# Side-chain requirements for a minibinder against RecX

A binder to this site must cover exposed nonpolar side chains on neighbouring helices while accommodating the arginines and glutamates around them. Burying the former releases ordered water, but burying a charge without a partner is costly. The target is regulatory protein RecX from Chloroflexota, and the binder is a 64-residue design with two helices.

Target sequence: MAQKITALKVQSRNPQRVNVYLDGEFAFGLSRLVAVWLQEGQELNEEKIADLKAEDAHEVAYQRALNLIVRRMRSGAKIQENLRRHGISEEIIASVVERLERSGMIDDKLFAQAWVENRSEFRPRSKRALAYELRQRGIADEVIDHVLAETMPDEAGLAYQAALKYSRKLNQLDWFEFRRKLSGHLARRGFSYDIVIAVVDRVWAELRSNVPSGNNLTDSEVLP

Starting binder sequence: MKEIIEASRELTKKTAKALYRAVINYQDSGDGDEETAQALVEALYNHDQVVAASIEIEKELLAQ

Predicted complex (target, then binder):
């Protein structure tokens, strides 16, 4: 039995949803994205109506999942848990997760890459510290190790950049106080002892080299 | 055909990564920072548009 679309009305409180009227009466709502191909005067049989409702259910679940990701980074497992709590069938959950994985929104490697790049740019941290943070977010060790190897081939270089930035606060200190403060800063960021020693020595030497007169190199002869 | 689908998926991954970075920046800055909030809204819009286009491209190719 076919019915005719007599009106398509955007919902006043939710412009992303459209109310479909069949044969003069309200019939059902659809996501605007699903409704974009419908026109007044178009006839819909029962099969097409069921298909539209199924498409809408998938789109609603997809938008819920995307909204969760936007508000807070989530693993695929946490997204699936939320969808189950809201009564979404396993068939729709599987379809939504596949779509999100294909689009890169459930991709532990991609998420870990974004995390490491952000921290390296704004808050340089050691591989060890980043691995801990990523584990706290539910990323498997195999993914973490792979991402850190790819994105941080030069951990000493990151420590050096962090040290340069922090050293701007350390002018007019003798070697002992400089080493103590800079080493502490790098250690709190998780860098290993070997990296900390090398980076602190390097930054101190460079400060001496860039100040021709009155540099502090003489203090370097009493390094611990 | 396969090449077009692969290019579309790579673009989608790039915008997803940009969205992840915008979310991280917004959360790190705390509530109320207008610059990171604006960047997050822009990244979300861009990613939504790319995903919508990707879906249309695949529908077109499957219809052939």

No binder here has been made or assayed, and all structures and outcomes are computed. Each trial mutates the reference, the best binder so far, and is compared with it.

## 1. p.Ala16Ser and p.Leu44Gly

Per the model, this pair probably lowers affinity, and the reference stands. Binder Ala16, in the first helix, rests against target Gly104 and Met105, while Leu44, in the second, meets target Leu66. The variant cannot be placed reliably. Lost nonpolar surface is a plausible cause, as is glycine's tendency to loosen helices.

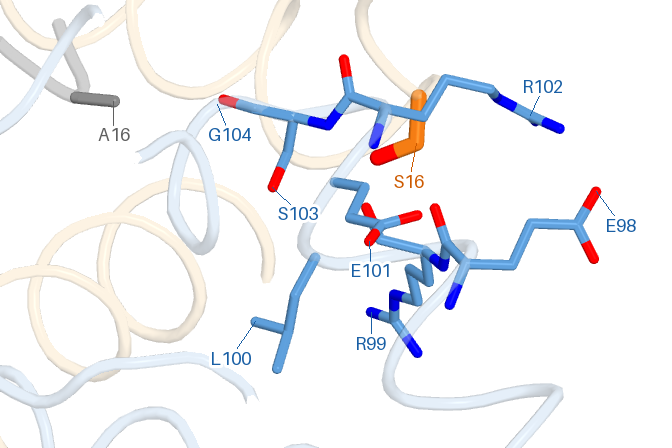
p.Ala16Ser laid onto the earlier pose near target Ser103 and Gly104, with the old side chain gray, the new one orange and target residues blue. Dashes in these pictures mark polar contacts in a single prediction; the text counts only contacts that most of the models share.

## 2. p.Ala7Glu and p.Asp28Glu

With these mutations in place, the binder is predicted to bind more tightly, and both enter the reference. Position 7 has no lasting target contact in either form. Glu28 keeps the salt bridge to target Arg119, and the pose shifts. Its longer reach may help, but neither mutation is isolated.

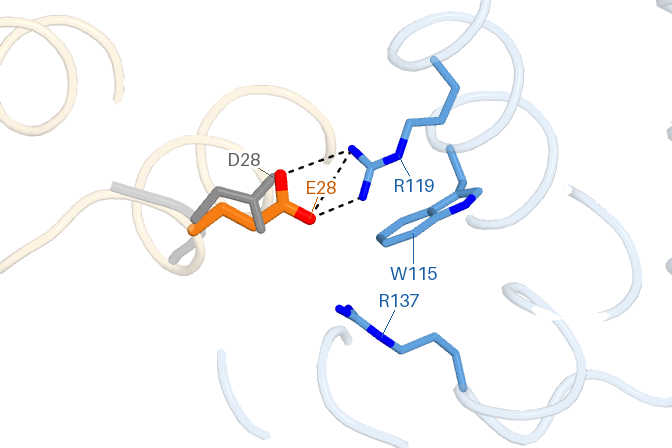
p.Asp28Glu near target Trp115, Arg119 and Arg137, with the old binder laid onto the new pose.

## 3. p.Tyr20Leu

The binder receives p.Tyr20Leu, and the predicted outcome is an improvement, which is carried forward. Leucine still touches target Met105, Leu110 and Ala114, but gives up Ile69, Phe111 and a hydrogen bond to the Met105 backbone. New polar contacts form with target Asn14, Gln16 and Arg32, so the smaller side chain may let the binder settle differently.

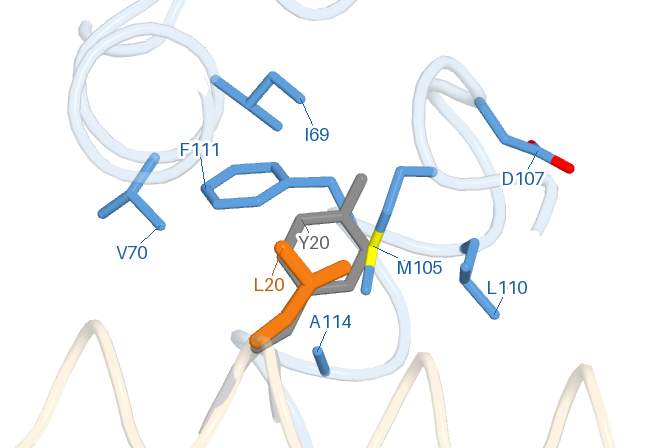
p.Tyr20Leu among target Ile69, Met105, Leu110, Phe111 and Ala114.

## 4. p.Gln27Phe and p.Glu28Asp

With these two mutations, the modelled complex stays about as strong, and the reference is kept. Phe27 lies against target Asn67 but loses glutamine's hydrogen bond to it and the contact with Val70. Asp28 still pairs with target Arg119. Small gains elsewhere may offset the losses.

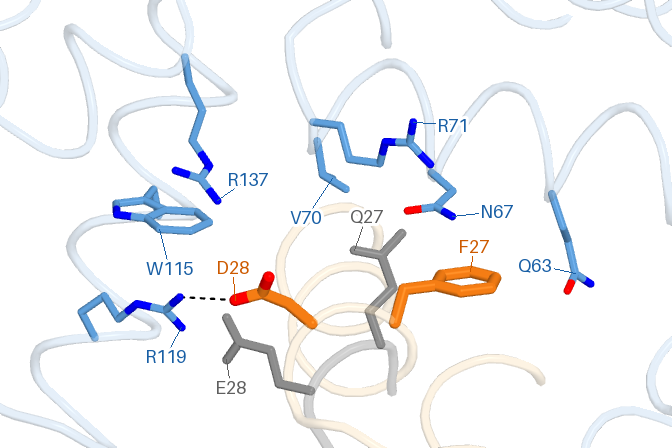
p.Gln27Phe and p.Glu28Asp near target Asn67, Val70 and Arg119.

## 5. p.Ala16Met and p.Ile55Asp

The computed verdict on this pair is greatly reduced binding, so neither is kept. Met16 reaches target Leu110 as well as Met105, and Asp55 replaces nonpolar contact with target Arg102 by a salt bridge. These apparently favorable contacts do not explain the decline.

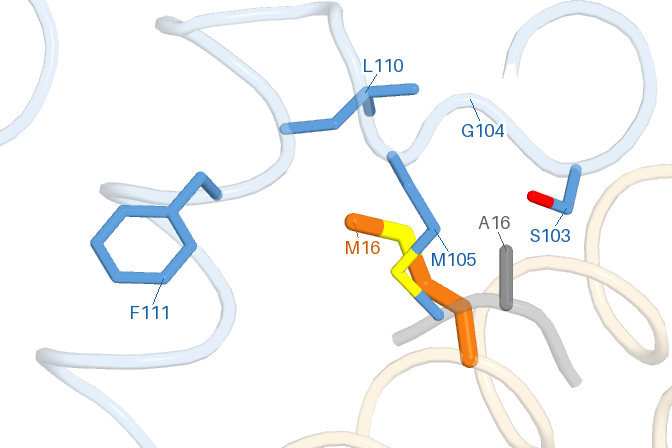
p.Ala16Met beside target Met105 and Leu110.

## 6. p.Glu28Lys and p.Ala37Glu

This variant's predicted affinity is far below that of the reference, which stands. No dependable pose emerges. Binder Lys28 puts a positive charge where glutamate pairs with target Arg119, while Glu37 replaces an alanine lying close to target Pro15 and Gln16. Repulsion, crowding or both could be responsible.

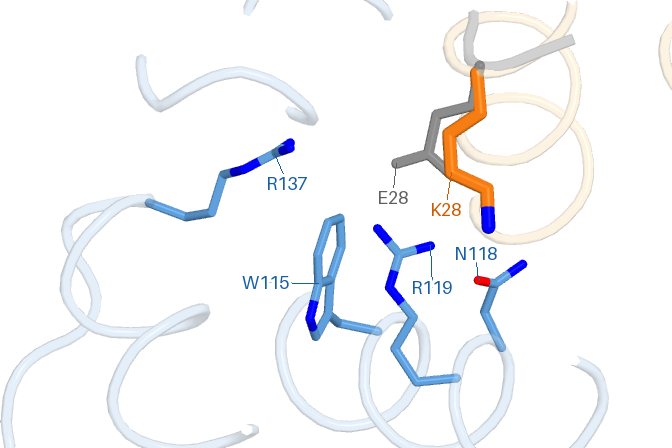
p.Glu28Lys laid onto the earlier pose near target Arg119 and Arg137.

## 7. p.Leu19Trp and p.Gln27Met

Per the model, these mutations probably lower affinity sharply; both are dropped. Binder Leu19 sits against target Leu66 and Met105, and Gln27 hydrogen-bonds to target Asn67. The variant's placement is uncertain. Since trial 4 tolerates losing that bond, tryptophan's bulk is the likelier, though unproven, cause.

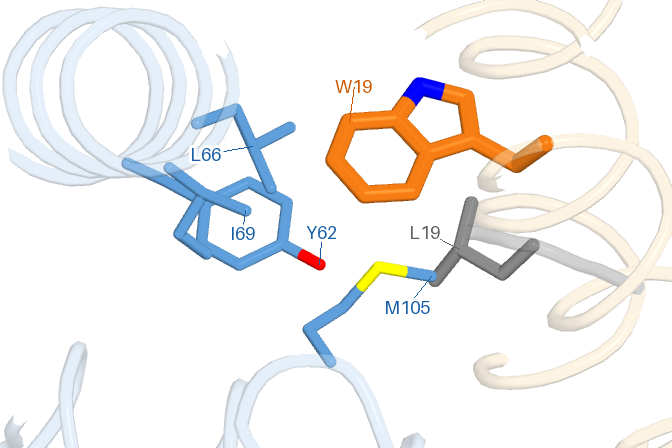
p.Leu19Trp near target Tyr62, Leu66, Ile69 and Met105.

## 8. p.Lys17Phe

Once p.Lys17Phe is introduced, the binder is expected to bind far more loosely, and lysine is retained. Binder Lys17 runs along target Leu110, Gln113 and Ala114 and forms a salt bridge with Glu117. A rigid, neutral ring cannot supply that charge, which may be why the model finds no trustworthy arrangement.

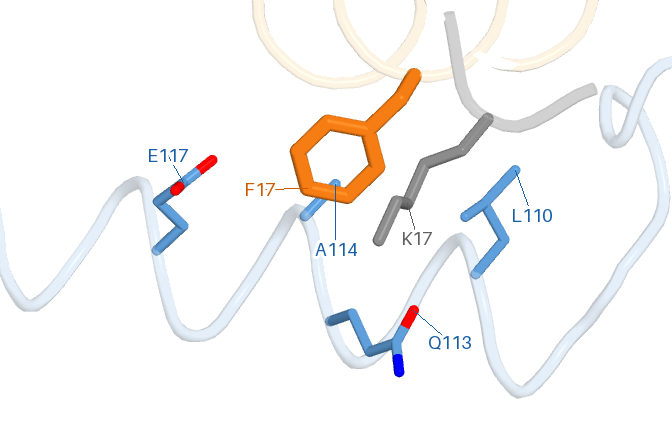
p.Lys17Phe near target Leu110, Gln113, Ala114 and Glu117.

## 9. p.Leu20Phe and p.Ile24Met

Two first-helix positions are mutated, and the predicted outcome is essentially no change, leaving the reference in place. Phe20 adds contacts with target Ile69 and Phe111. Met24 leaves target Val70, keeps Trp115 and reaches Phe111, Ala114 and Asn118. Hydrogen bonds to target Asn14 and Gln16 disappear, perhaps cancelling the broader packing.

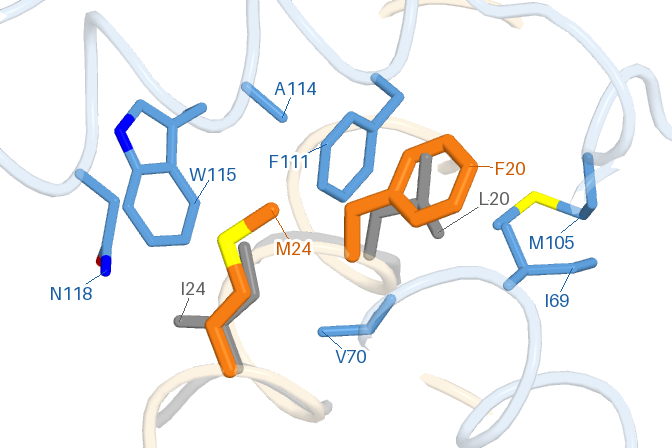
p.Leu20Phe and p.Ile24Met near target Ile69, Met105, Phe111 and Trp115.

## 10. p.Val23Tyr and p.Gln38Gly

With this pair, the computed complex holds much as before, and the reference stays. Tyr23 preserves valine's contacts with target Leu66, Asn67 and Val70 and adds a hydrogen bond to the Gln63 backbone. Gly38 loses glutamine's hydrogen bond to target Arg32. The two effects may balance.

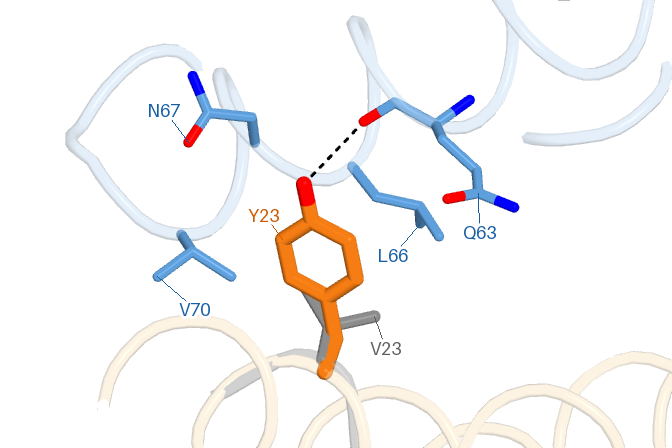
p.Val23Tyr beside target Gln63, Leu66, Asn67 and Val70.

## 11. p.Lys17Arg

The model's verdict on p.Lys17Arg is improved binding, and the variant becomes the reference. Arginine keeps lysine's contacts with target Leu110, Gln113 and Ala114 and the salt bridge to Glu117. Its guanidinium group may engage the carboxylate better, although the shared contacts alone do not explain the gain.

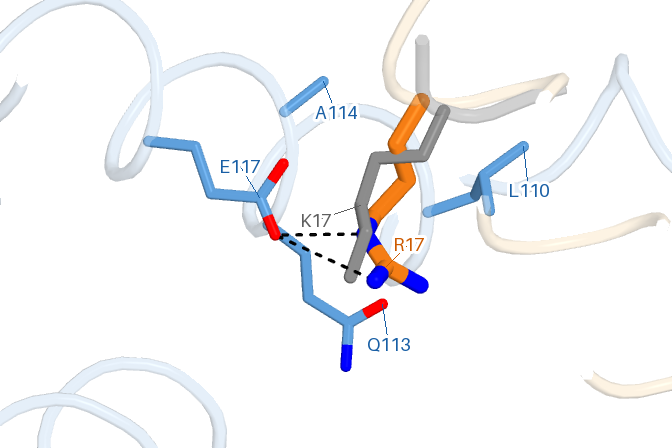
p.Lys17Arg beside target Leu110, Gln113, Ala114 and Glu117.

## 12. p.Met1Ser and p.Glu28Asp

The affinity predicted for this variant is much lower than that of the reference, which is kept. Binder position 1 has no stable target contact, and Asp28 still pairs with target Arg119. Packing changes elsewhere are mixed. Aspartate is tolerated in trial 4, so the cause remains unclear.

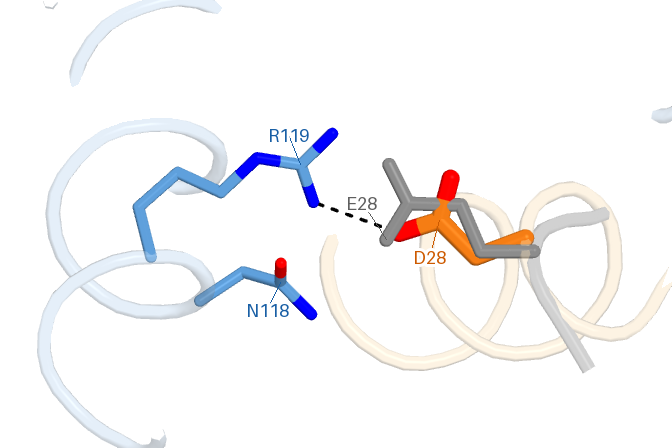
p.Glu28Asp near target Asn118 and Arg119, with the old binder laid onto the new pose.

## 13. p.Val23Ile and p.Leu44Lys

Per the model, this pair probably reduces affinity, and it is set aside. Ile23 keeps target Leu66 and Val70 but loses Asn67. Lys44 gives up leucine's contact with target Tyr62, gaining a salt bridge to Glu59 and a hydrogen bond to Gln63. These may not repay the cost of desolvating a charge.

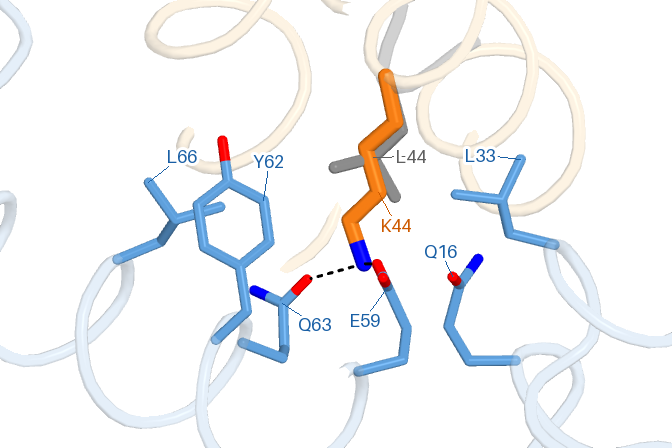
p.Leu44Lys among target Leu33, Glu59, Tyr62 and Gln63.

## 14. p.Lys13Asn and p.Gln38Trp

With both mutations in place, the binder is predicted to bind much more loosely, so the reference remains. Position 13 only grazes target Leu110 in either form. Trp38 lies against target Arg32 without glutamine's hydrogen bond. Trial 10 tolerates losing that bond, so tryptophan's size or asparagine's low helix propensity may matter more.

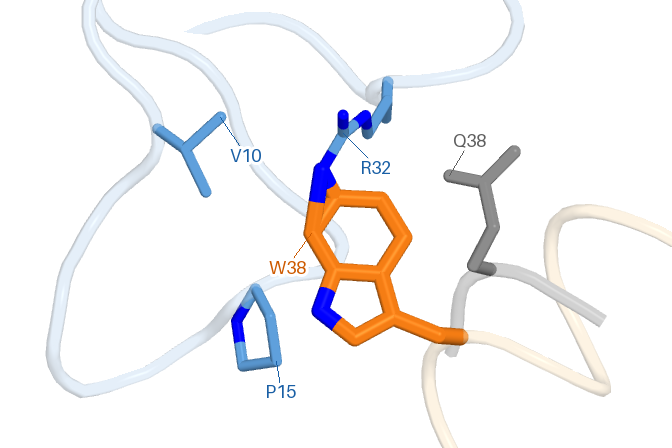
p.Gln38Trp near target Val10, Pro15 and Arg32.

## 15. p.Ala39Leu and p.Glu42Lys

Two second-helix positions are mutated, and the predicted outcome is an improvement; both mutations join the reference. Neither old residue holds a steady target contact, nor does Leu39, and Lys42 merely brushes target Gln16. The pose shifts, bringing binder Ile24 against target Phe111 and Ala114 and binder Tyr26 against target Val70. The benefit is probably indirect.

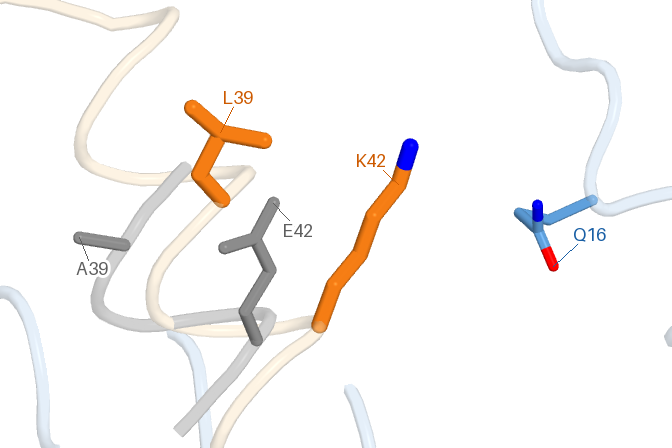
p.Ala39Leu and p.Glu42Lys near target Gln16, with the old binder laid onto the new pose.

## 16. p.Asn25Ser and p.Val41Ala

With these mutations, the modelled complex is about as strong as before, and neither is adopted. Ser25 hydrogen-bonds to target Asn118, which asparagine scarcely reaches. Ala41 nearly loses valine's contacts with target Leu66, Asn67 and Val70. The polar gain may offset the thinner packing.

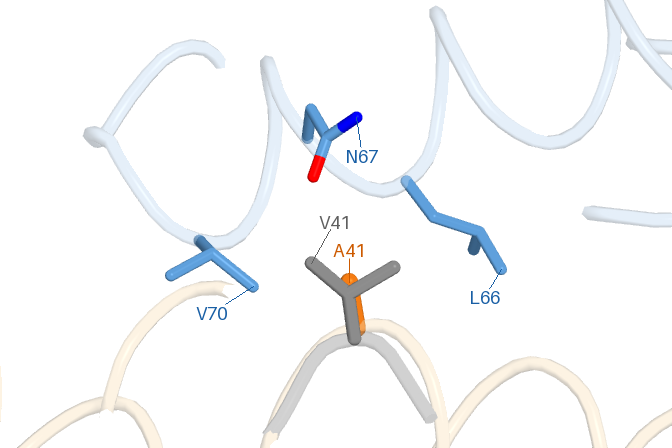
p.Val41Ala opposite target Leu66, Asn67 and Val70.

## What the predictions favor

The best design comes from trial 15 and carries p.Ala7Glu, p.Lys17Arg, p.Tyr20Leu, p.Asp28Glu, p.Ala39Leu and p.Glu42Lys. Its predicted binding is far better than the starting design's, and its interface is modelled with confidence.

Final binder sequence: MKEIIEESRELTKKTARALLRAVINYQESGDGDEETAQLLVKALYNHDQVVAASIEIEKELLAQ

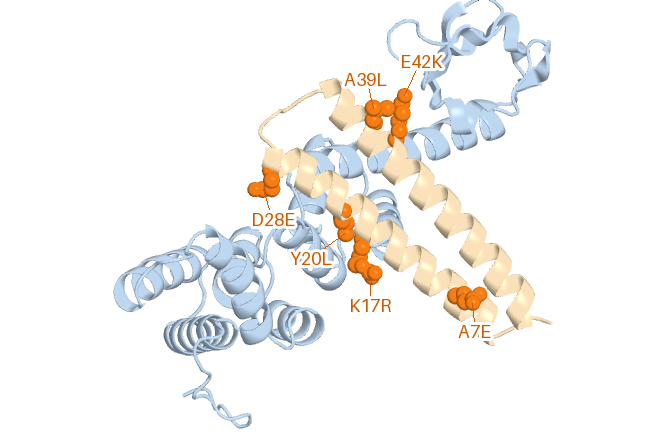
The final complex, with the target pale blue, the binder pale orange and side chains that differ from the start as orange spheres.

The predictions favor a nonpolar center. Binder Leu20, preferred to tyrosine, covers target Met105 and Leu110, and binder Ile24 meets target Phe111, Ala114 and Trp115. Binder Val23, Leu40, Val41 and Leu44 cover the patch around target Leu66 and Val70, with Tyr45 extending to target Leu33 and Tyr62.

Around this center, the predictions favor complementary charges. Binder position 17 prefers arginine opposite target Glu117, which binder Arg21 also engages. An acid suits binder position 28, where glutamate finally pairs with target Arg72 and Arg137. Binder Glu34 pairs with target Arg71, and binder Asp48 with target Arg99 and Arg102, though neither position is varied.

The clearest substitution to avoid is phenylalanine at binder position 17. Tryptophan at 19 or 38, lysine at 28, glycine or lysine at 44, and serine or methionine at 16 are also suspect, but only on evidence from paired mutations. Extra contacts alone do not reliably improve predicted binding.